The surface this binder covers, on a nucleotidyltransferase domain-containing protein from Salibacter, runs from a helix onto the neighbouring strands. The helix displays hydrophobic Ile54, Leu57 and Phe58, followed by Asp61, Asn62 and Asp66. The strands offer Ile76 and the acids Glu44, Glu72 and Asp74, while Arg77, Arg80 and Lys82 form a basic patch.

Target sequence: MDHGLTQFTIDRIREILGRYPQVQKAILIGDRARGDYGDKTDIELALEGKDIDISLLFMIDNDLVDLLLPYEVDLIRFSRVKNPELKKHIEEEGETLFEK

The starting design is a 94-residue minibinder that meets this surface mainly with its first and fourth helices.

Starting sequence: QEEEDIEELKEDAEEILKLLKRSNSPDSEIIASIIEAIIELLDKNHKGDPIFDQFPEFFADFKRVRRYSSNRLNAKLIDFFFKQLDKYDKYGIY

In silico complex, binder last:
């Protein structure tokens, strides 16, 4: 699993996601999941769960921004994914970072 | 199909607008007006071109208001909304 994130960073993200019972799974996607990353490559997470609306997504984003990581953490909702190329990417190259 | 995806983005933008109006800050009305303009542009969005490229004047206004915002919650909300628009441009409506 080569995404360039330290276990310390993963644990901090997991702690924040665990505060939200609606979030049941978080899948690392994008360039980090492909192994195509540098020190400042953003973290992209597809969140899976029950009734994750945009207000909840903002609350999670707000907590993640407060970690002051040297890169962005971008959130999408897996239930909203309709693009077949993105869906295939998540299914084939996505890496589960959090799961209840 | 694609109209359903745009409607979902508009619903998200309208919920973000509600959060902004509740923040009760001095710059909230200006930011709300910009978000309302973006919602109107989403109604007129022509598929195939990124949102950021179609209406650069409105996004320049958005960035300017963000730079001068004195309210940290509003600044975070603006940045969050910008990320969501960027994901739309990158992936389409997911």
């Amino acid at each position: 699993m080569d995404h360039g994130l330290t276990q310390f960073t993963i644990d901090r993200i997991r702690e924040i996601l665990g505060r939200y019972p609606q979030v049941q799974k978080a899948i690392l996607i994008g360039d980090r999941a492909r192994g195509d990353y540098g020190d400042k490559t953003d973290i992209e997470l597809a969140l899976e769960g029950k009734d994750i609306d945009i207000s909840l997504l903002f609350m999670i984003d707000n907590d993640l921004v407060d970690l002051l990581l040297p890169y962005e953490v971008d959130l999408i909702r897996f239930s909203r994914v309709k693009n077949p190329e993105l869906k295939k990417h998540i299914e084939e190259e996505g890496e589960t970072l959090f799961e209840k | 199909q694609e109209e359903e995806d745009i409607e979902e983005l508009k619903e998200d933008a309208e919920e973000i607008l509600k959060l902004l109006k509740r923040s009760n800050s001095p710059d909230s009305e200006i930011i709300a007006s910009i978000i309302e303009a973006i919602i109107e542009l989403l109604d007129k969005n022509h598929k195939g071109d990124p949102i950021f490229d179609q209406f650069p004047e409105f996004f320049a206004d958005f960035k300017r208001v963000r730079r001068y915002s004195s309210n940290r919650l509003n600044a975070k909300l603006i940045d969050f909304f910008f990320k969501q628009l960027d994901k739309y441009d990158k992936y389409g409506i997911y």

Every structure and outcome here comes from computer prediction, not from an assay. Mutations are always in the binder, and each mutant is built on and compared with the template, the best design so far.

Is p.Asp49Gly + p.Lys76Arg something I'd regret ordering?

Result: No, predicted binding improves. Binder position 49 lies in a loop with no steady target contact either way. On helix 4, Arg76 keeps the lysine's packing on target Phe58 and Asn62, hydrogen bond to Asn62 and salt bridge to Asp66, and also reaches Val65. That extra reach may help, though the glycine could contribute too. Both mutations enter the template.

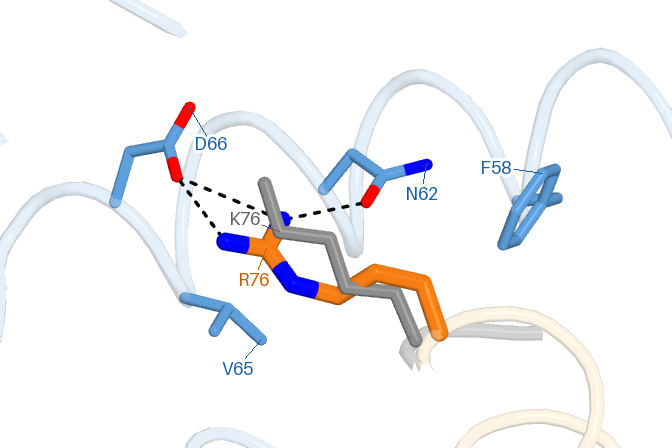
p.Lys76Arg by target Phe58, Asn62, Val65 and Asp66, with the old side chain gray, the new one orange and target residues blue. The close-ups each come from a single predicted structure, whose polar contacts are dashed; only those that persist from model to model count as bonds in the text.

How would binding shift if the binder took on p.Gln84Phe + p.Tyr91Gln?

Result: It would likely weaken. On helix 4, Phe84 still packs against target Ile54 but cannot make glutamine's hydrogen bond to the Leu75 backbone. Gln91 gives up the tyrosine's hydrogen bond to target Glu44 and its packing on Leu86. Binder Lys87 and Lys90 also lose their salt bridges to Glu44, so a whole polar network seems to loosen.

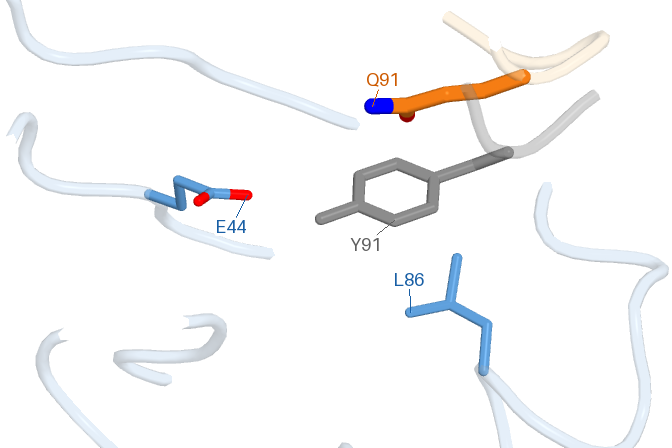
p.Tyr91Gln with target Glu44 and Leu86.

Does p.Ile16Met + p.Lys87Tyr leave binding intact?

Result: No, it impairs predicted binding. Met16, on helix 1, rests on target Ile54 as the isoleucine did. Tyr87, on helix 4, keeps the packing on target Asp74 and Ile76 but trades salt bridges with Glu44 and Asp74 for packing and a hydrogen bond at Glu44. The rigid ring may fit poorly, or the methionine may be responsible.

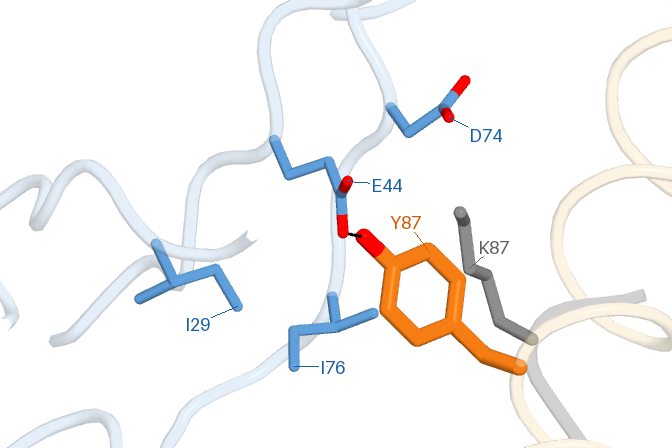
p.Lys87Tyr with target Ile29, Glu44, Asp74 and Ile76.

Does p.Leu19Val + p.Lys87Arg make this a better binder?

Result: No, the model rates it a worse one. The shorter Val19, on helix 1, loses target Phe58 and only grazes Ser55. Arg87 keeps the salt bridge to target Asp74 but not to Glu44. It also hydrogen-bonds to the target's Leu75 backbone while binder Gln84 stops doing so, which suggests that the larger head group displaces a neighbour.

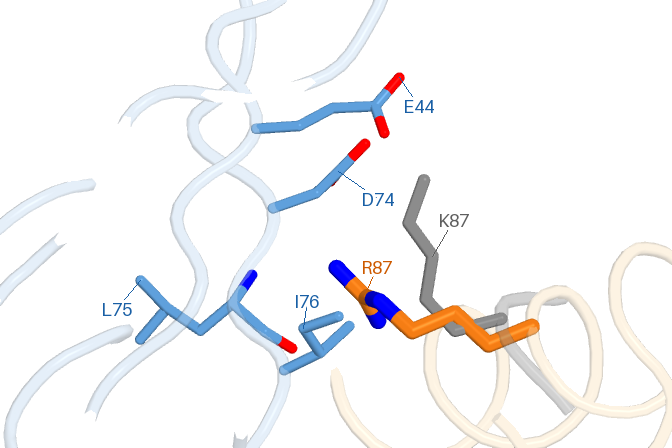
p.Lys87Arg with target Glu44, Asp74, Leu75 and Ile76.

Would I regret ordering p.Glu4Arg + p.Phe80His?

Result: Probably; predicted binding gets far worse, and the model cannot place the binder with confidence. In the template, Glu4 on helix 1 merely brushes target Lys82, whereas Phe80 on helix 4 nestles among target Ile54, Leu57, Phe58 and Asp61. A smaller, polar ring in that largely hydrophobic spot is the likelier culprit, though arginine near the basic patch could add repulsion.

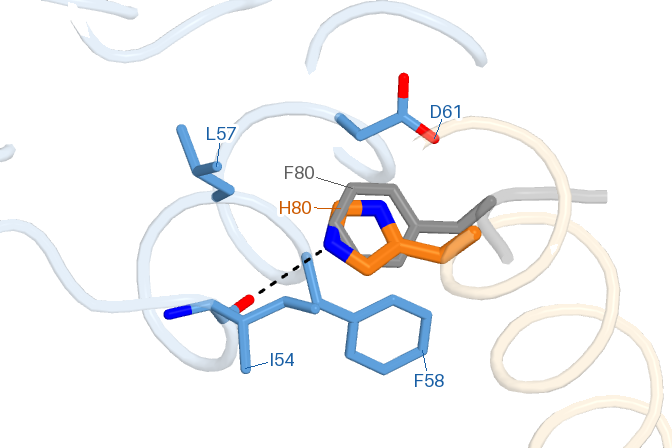
p.Phe80His with target Ile54, Leu57, Phe58 and Asp61.

What would p.Leu73Tyr + p.Ile93Glu do to binding?

Result: It would probably strengthen it. Tyr73, on helix 4, packs on target Phe58 as the leucine did, perhaps benefiting from ring-to-ring contact. In the binder's tail, position 93 goes from skimming target Arg80 and Lys82 to skimming Asn83, and binder Leu19 gains packing on target Ser55. These small shifts point to no clear cause. Both mutations are carried forward.

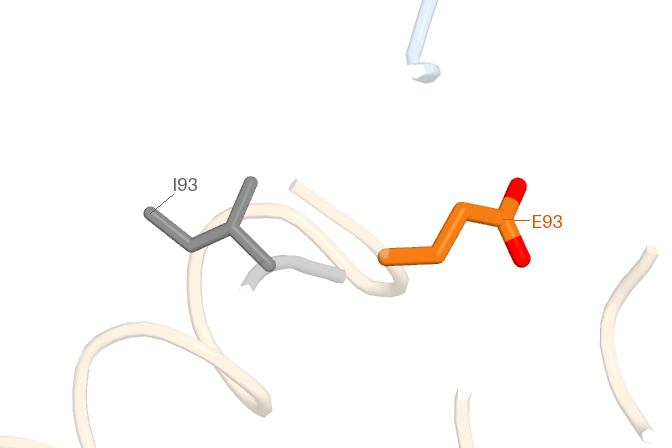
p.Ile93Glu, with the old binder laid onto the new pose and no target residue near enough to draw.

Does binding survive p.Asp27Lys + p.Gly92Ala intact?

Result: No, it is predicted to suffer badly. Neither position 27, on helix 2, nor position 92, in the tail, holds a steady target contact before or after. Yet binder Leu19 loses target Phe58, Gln84 loses the Leu75 backbone, and Lys87 loses Glu44. The effect looks indirect, and the contacts do not reveal its origin.

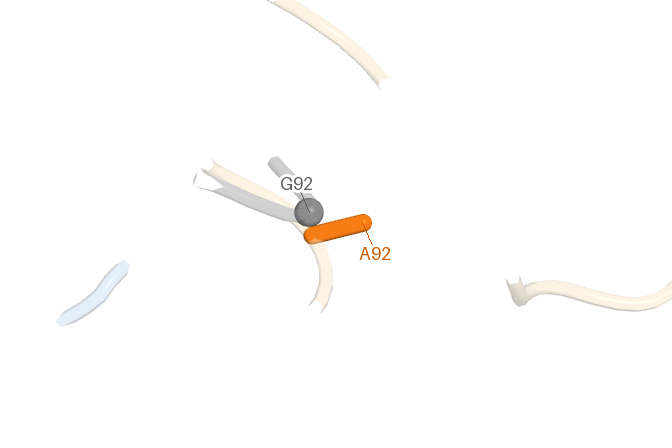
p.Gly92Ala, with no target residue near enough to draw.

Is the binder any better with p.Gln84Ser + p.Lys87Tyr?

Result: No, it is predicted to be worse. Ser84 hardly touches target Ile54 and lacks the hydrogen bond to the Leu75 backbone, probably because it is too short. Tyr87 keeps only the packing on target Ile76, with neither salt bridge. Binder Leu19 also slips off target Phe58.

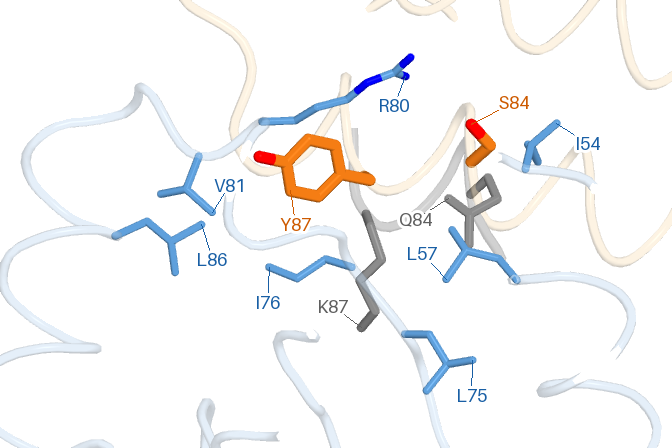
p.Gln84Ser and p.Lys87Tyr with target Ile54, Leu57, Leu75, Ile76, Arg80, Val81 and Leu86.

Binding-wise, is p.Lys83Arg + p.Tyr94Asn an order I'd regret?

Result: Not really; predicted binding is about the same. Arg83, on helix 4, adds target Asp74 to the lysine's salt bridges with Asp61 and Glu72. At the chain's end, Asn94 abandons the tyrosine's packing on target Ile76 and Arg80. A gain and a loss may cancel, or neither may matter much. The template stays as it is.

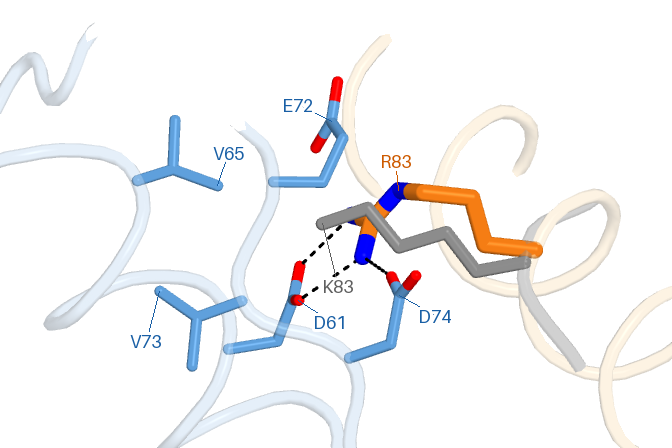
p.Lys83Arg with target Asp61, Val65, Glu72, Val73 and Asp74.

How would binding respond to p.Arg72Tyr + p.Tyr91Lys?

Result: It would likely weaken. Binder Arg72, on helix 4, only grazes target Asp66, and its replacement makes no steady contact. Lys91 loses the tyrosine's hydrogen bonds to target Glu44 and Asn83 and its packing on Leu86. Binder Lys87 and Lys90 again let go of Glu44, hinting that Tyr91 steadies this corner, and Gln84 loses its hydrogen bond.

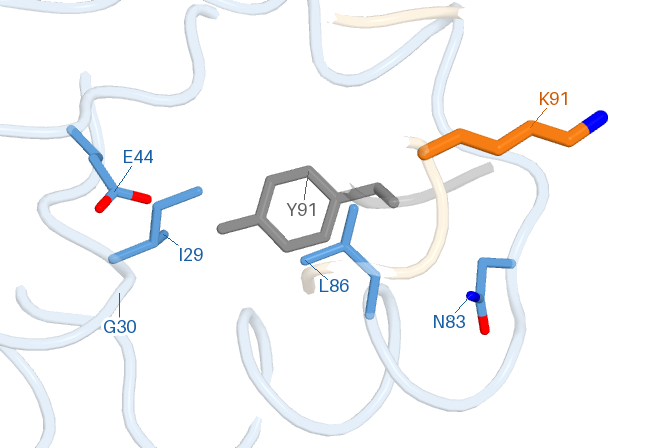
p.Tyr91Lys with target Ile29, Gly30, Glu44, Asn83 and Leu86.

Does p.Glu93Asp + p.Tyr94Glu leave binding intact?

Result: Yes, essentially untouched in the model, and the template is unchanged. Asp93 just brushes target Lys82, Asn83 and Pro84, while Glu94 gives up the packing on target Ile76 and Arg80. Tyr94 has again been replaced without a clear cost, so its contacts appear dispensable.

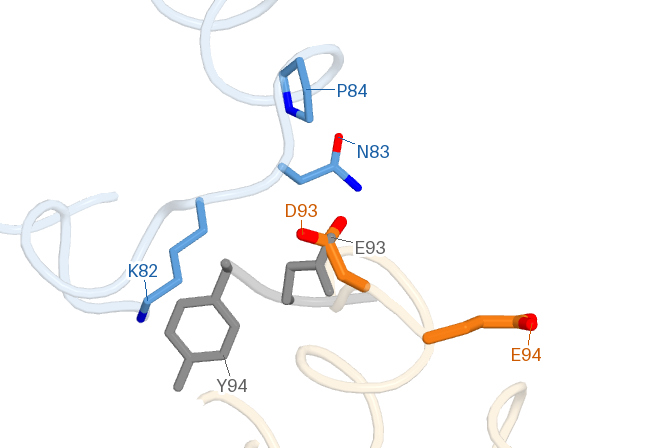
p.Glu93Asp and p.Tyr94Glu by target Lys82, Asn83 and Pro84, with the old binder laid onto the new pose.

Does p.Glu8Trp + p.Leu19Thr make a better binder?

Result: No, a far worse one by prediction. Trp8, on helix 1, still lies against target Arg80 but cannot form glutamate's salt bridges with Arg80 and Lys82. Thr19 loses the leucine's packing on target Phe58 and barely reaches Ser55, much as valine did. Helix 1 thus gives up both charge pairing and hydrophobic contact, and either could matter.

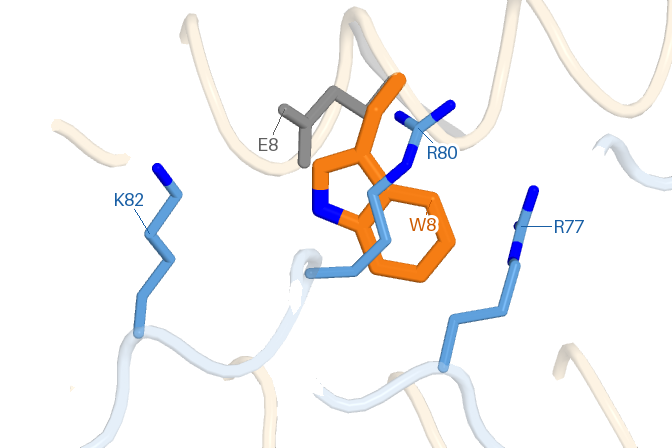
p.Glu8Trp with target Arg77, Arg80 and Lys82.

Would ordering p.Lys83Arg + p.Gly92Ala be cause for regret?

Result: No, it improves predicted binding, and both mutations join the template. Arg83 bridges target Asp61 and Asp74, where the lysine bridged Asp61 and Glu72; its broad guanidinium group may span this acidic cluster better. Ala92 makes no steady contact but could stiffen the tail. Neither is tested alone, so the credit stays shared, though Asp27Lys now looks the likelier cause of the earlier drop involving Ala92.

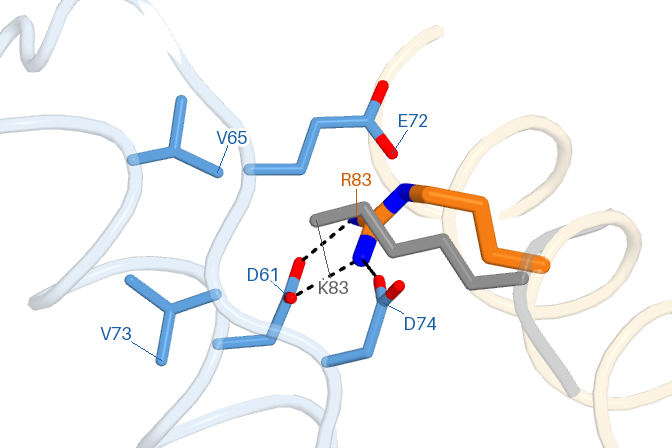
p.Lys83Arg beside target Asp61, Val65, Glu72, Val73 and Asp74.

How would binding shift with p.Lys87Leu + p.Glu93Leu?

Result: It would probably not shift, so the template stands. Leu87 loses the salt bridges to target Glu44 and Asp74 but still packs on Asp74 and Ile76. Leu93 only grazes target Asn83, and binder Tyr91 gains packing on target Ile29. Fit may matter more than charge at position 87, since the mutants carrying bulkier tyrosine or arginine fare worse.

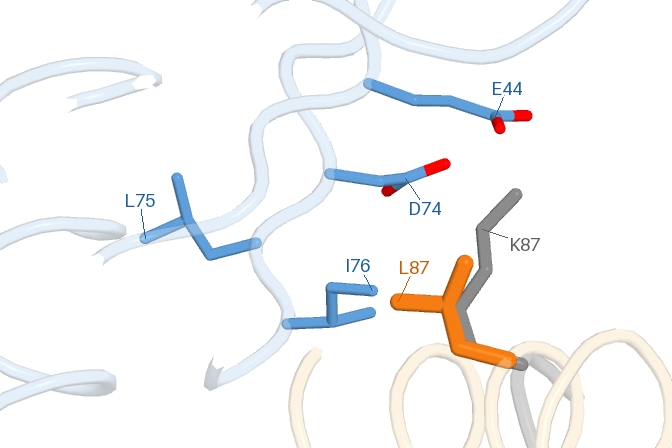
p.Lys87Leu with target Glu44, Asp74, Leu75 and Ile76.

Does p.Glu8Asp + p.Asp12Lys preserve binding?

Result: No, it severely impairs predicted binding. Asp8 pairs with target Arg77 and Arg80 but no longer with Lys82. Lys12, also on helix 1, still touches target Ile54 but loses aspartate's salt bridges to both arginines, and a positive charge beside them is probably repelled. Binder Asp5 also loses target Lys82, and Gln84 loses Ile54 and Leu75.

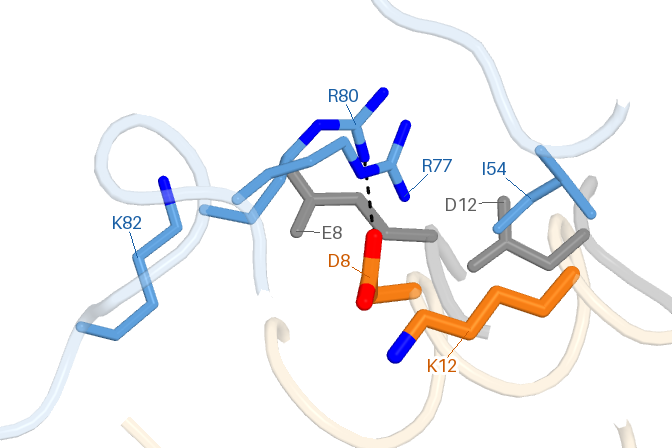
p.Glu8Asp and p.Asp12Lys with target Ile54, Arg77, Arg80 and Lys82.

Does p.Ile16Arg + p.Arg83Ser improve this binder?

Result: No, it is predicted to be far worse, with no reliable docked arrangement to inspect. Judging from the template, Arg16 puts a charge where isoleucine packs on hydrophobic target Ile54, and Ser83 removes the salt bridges to target Asp61 and Asp74. Either could undo the complex.

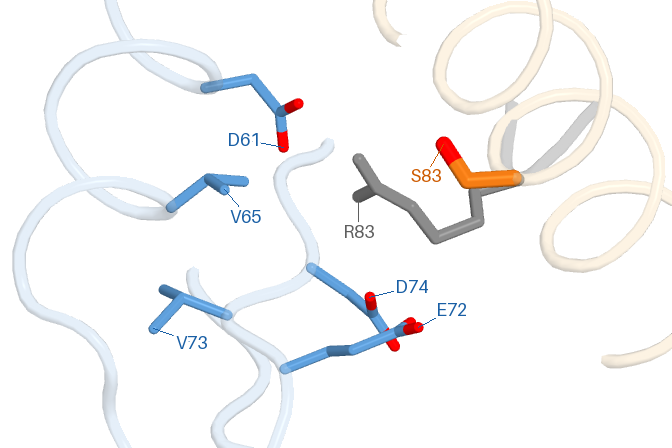
p.Arg83Ser with target Asp61, Val65, Glu72, Val73 and Asp74.

The best design overall carries p.Asp49Gly + p.Leu73Tyr + p.Lys76Arg + p.Lys83Arg + p.Gly92Ala + p.Ile93Glu. Its interface is modelled with confidence, and its predicted binding is far better than the starting design's.

Final sequence: QEEEDIEELKEDAEEILKLLKRSNSPDSEIIASIIEAIIELLDKNHKGGPIFDQFPEFFADFKRVRRYSSNRYNARLIDFFFRQLDKYDKYAEY

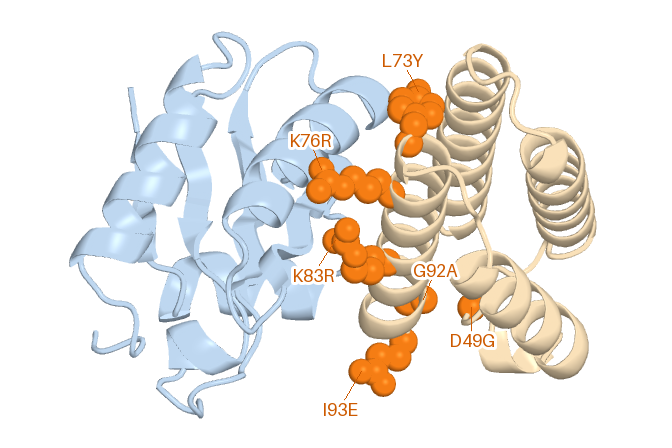
The final complex, with the target pale blue, the binder pale orange and side chains that differ from the start as orange spheres.

So what does this target want? With the caveat that mutations always come in pairs, the predictions favor a hydrophobic centre over target Ile54 and Phe58, supplied by binder Phe80, Ile16, Leu19, Tyr73 and Leu77. On one side, they favor acids at binder positions 5, 8 and 12, facing target Arg77, Arg80 and Lys82. On the other, they favor arginines at 76 and 83, reaching target Asp66, Asp61 and Asp74. Binder Gln84, bonded to the target's Leu75 backbone, and Tyr91, set against target Glu44 and Leu86, look worth keeping. Binder position 87 accepts lysine or leucine, and positions 93 and 94 seem tolerant.

The predictions argue against polar or charged replacements in the hydrophobic centre, shorter side chains at 19, bulkier ones at 87, and positive charge facing the target's basic patch. They also call for care away from the interface, as at binder Asp27, where a change may disturb contacts from a distance.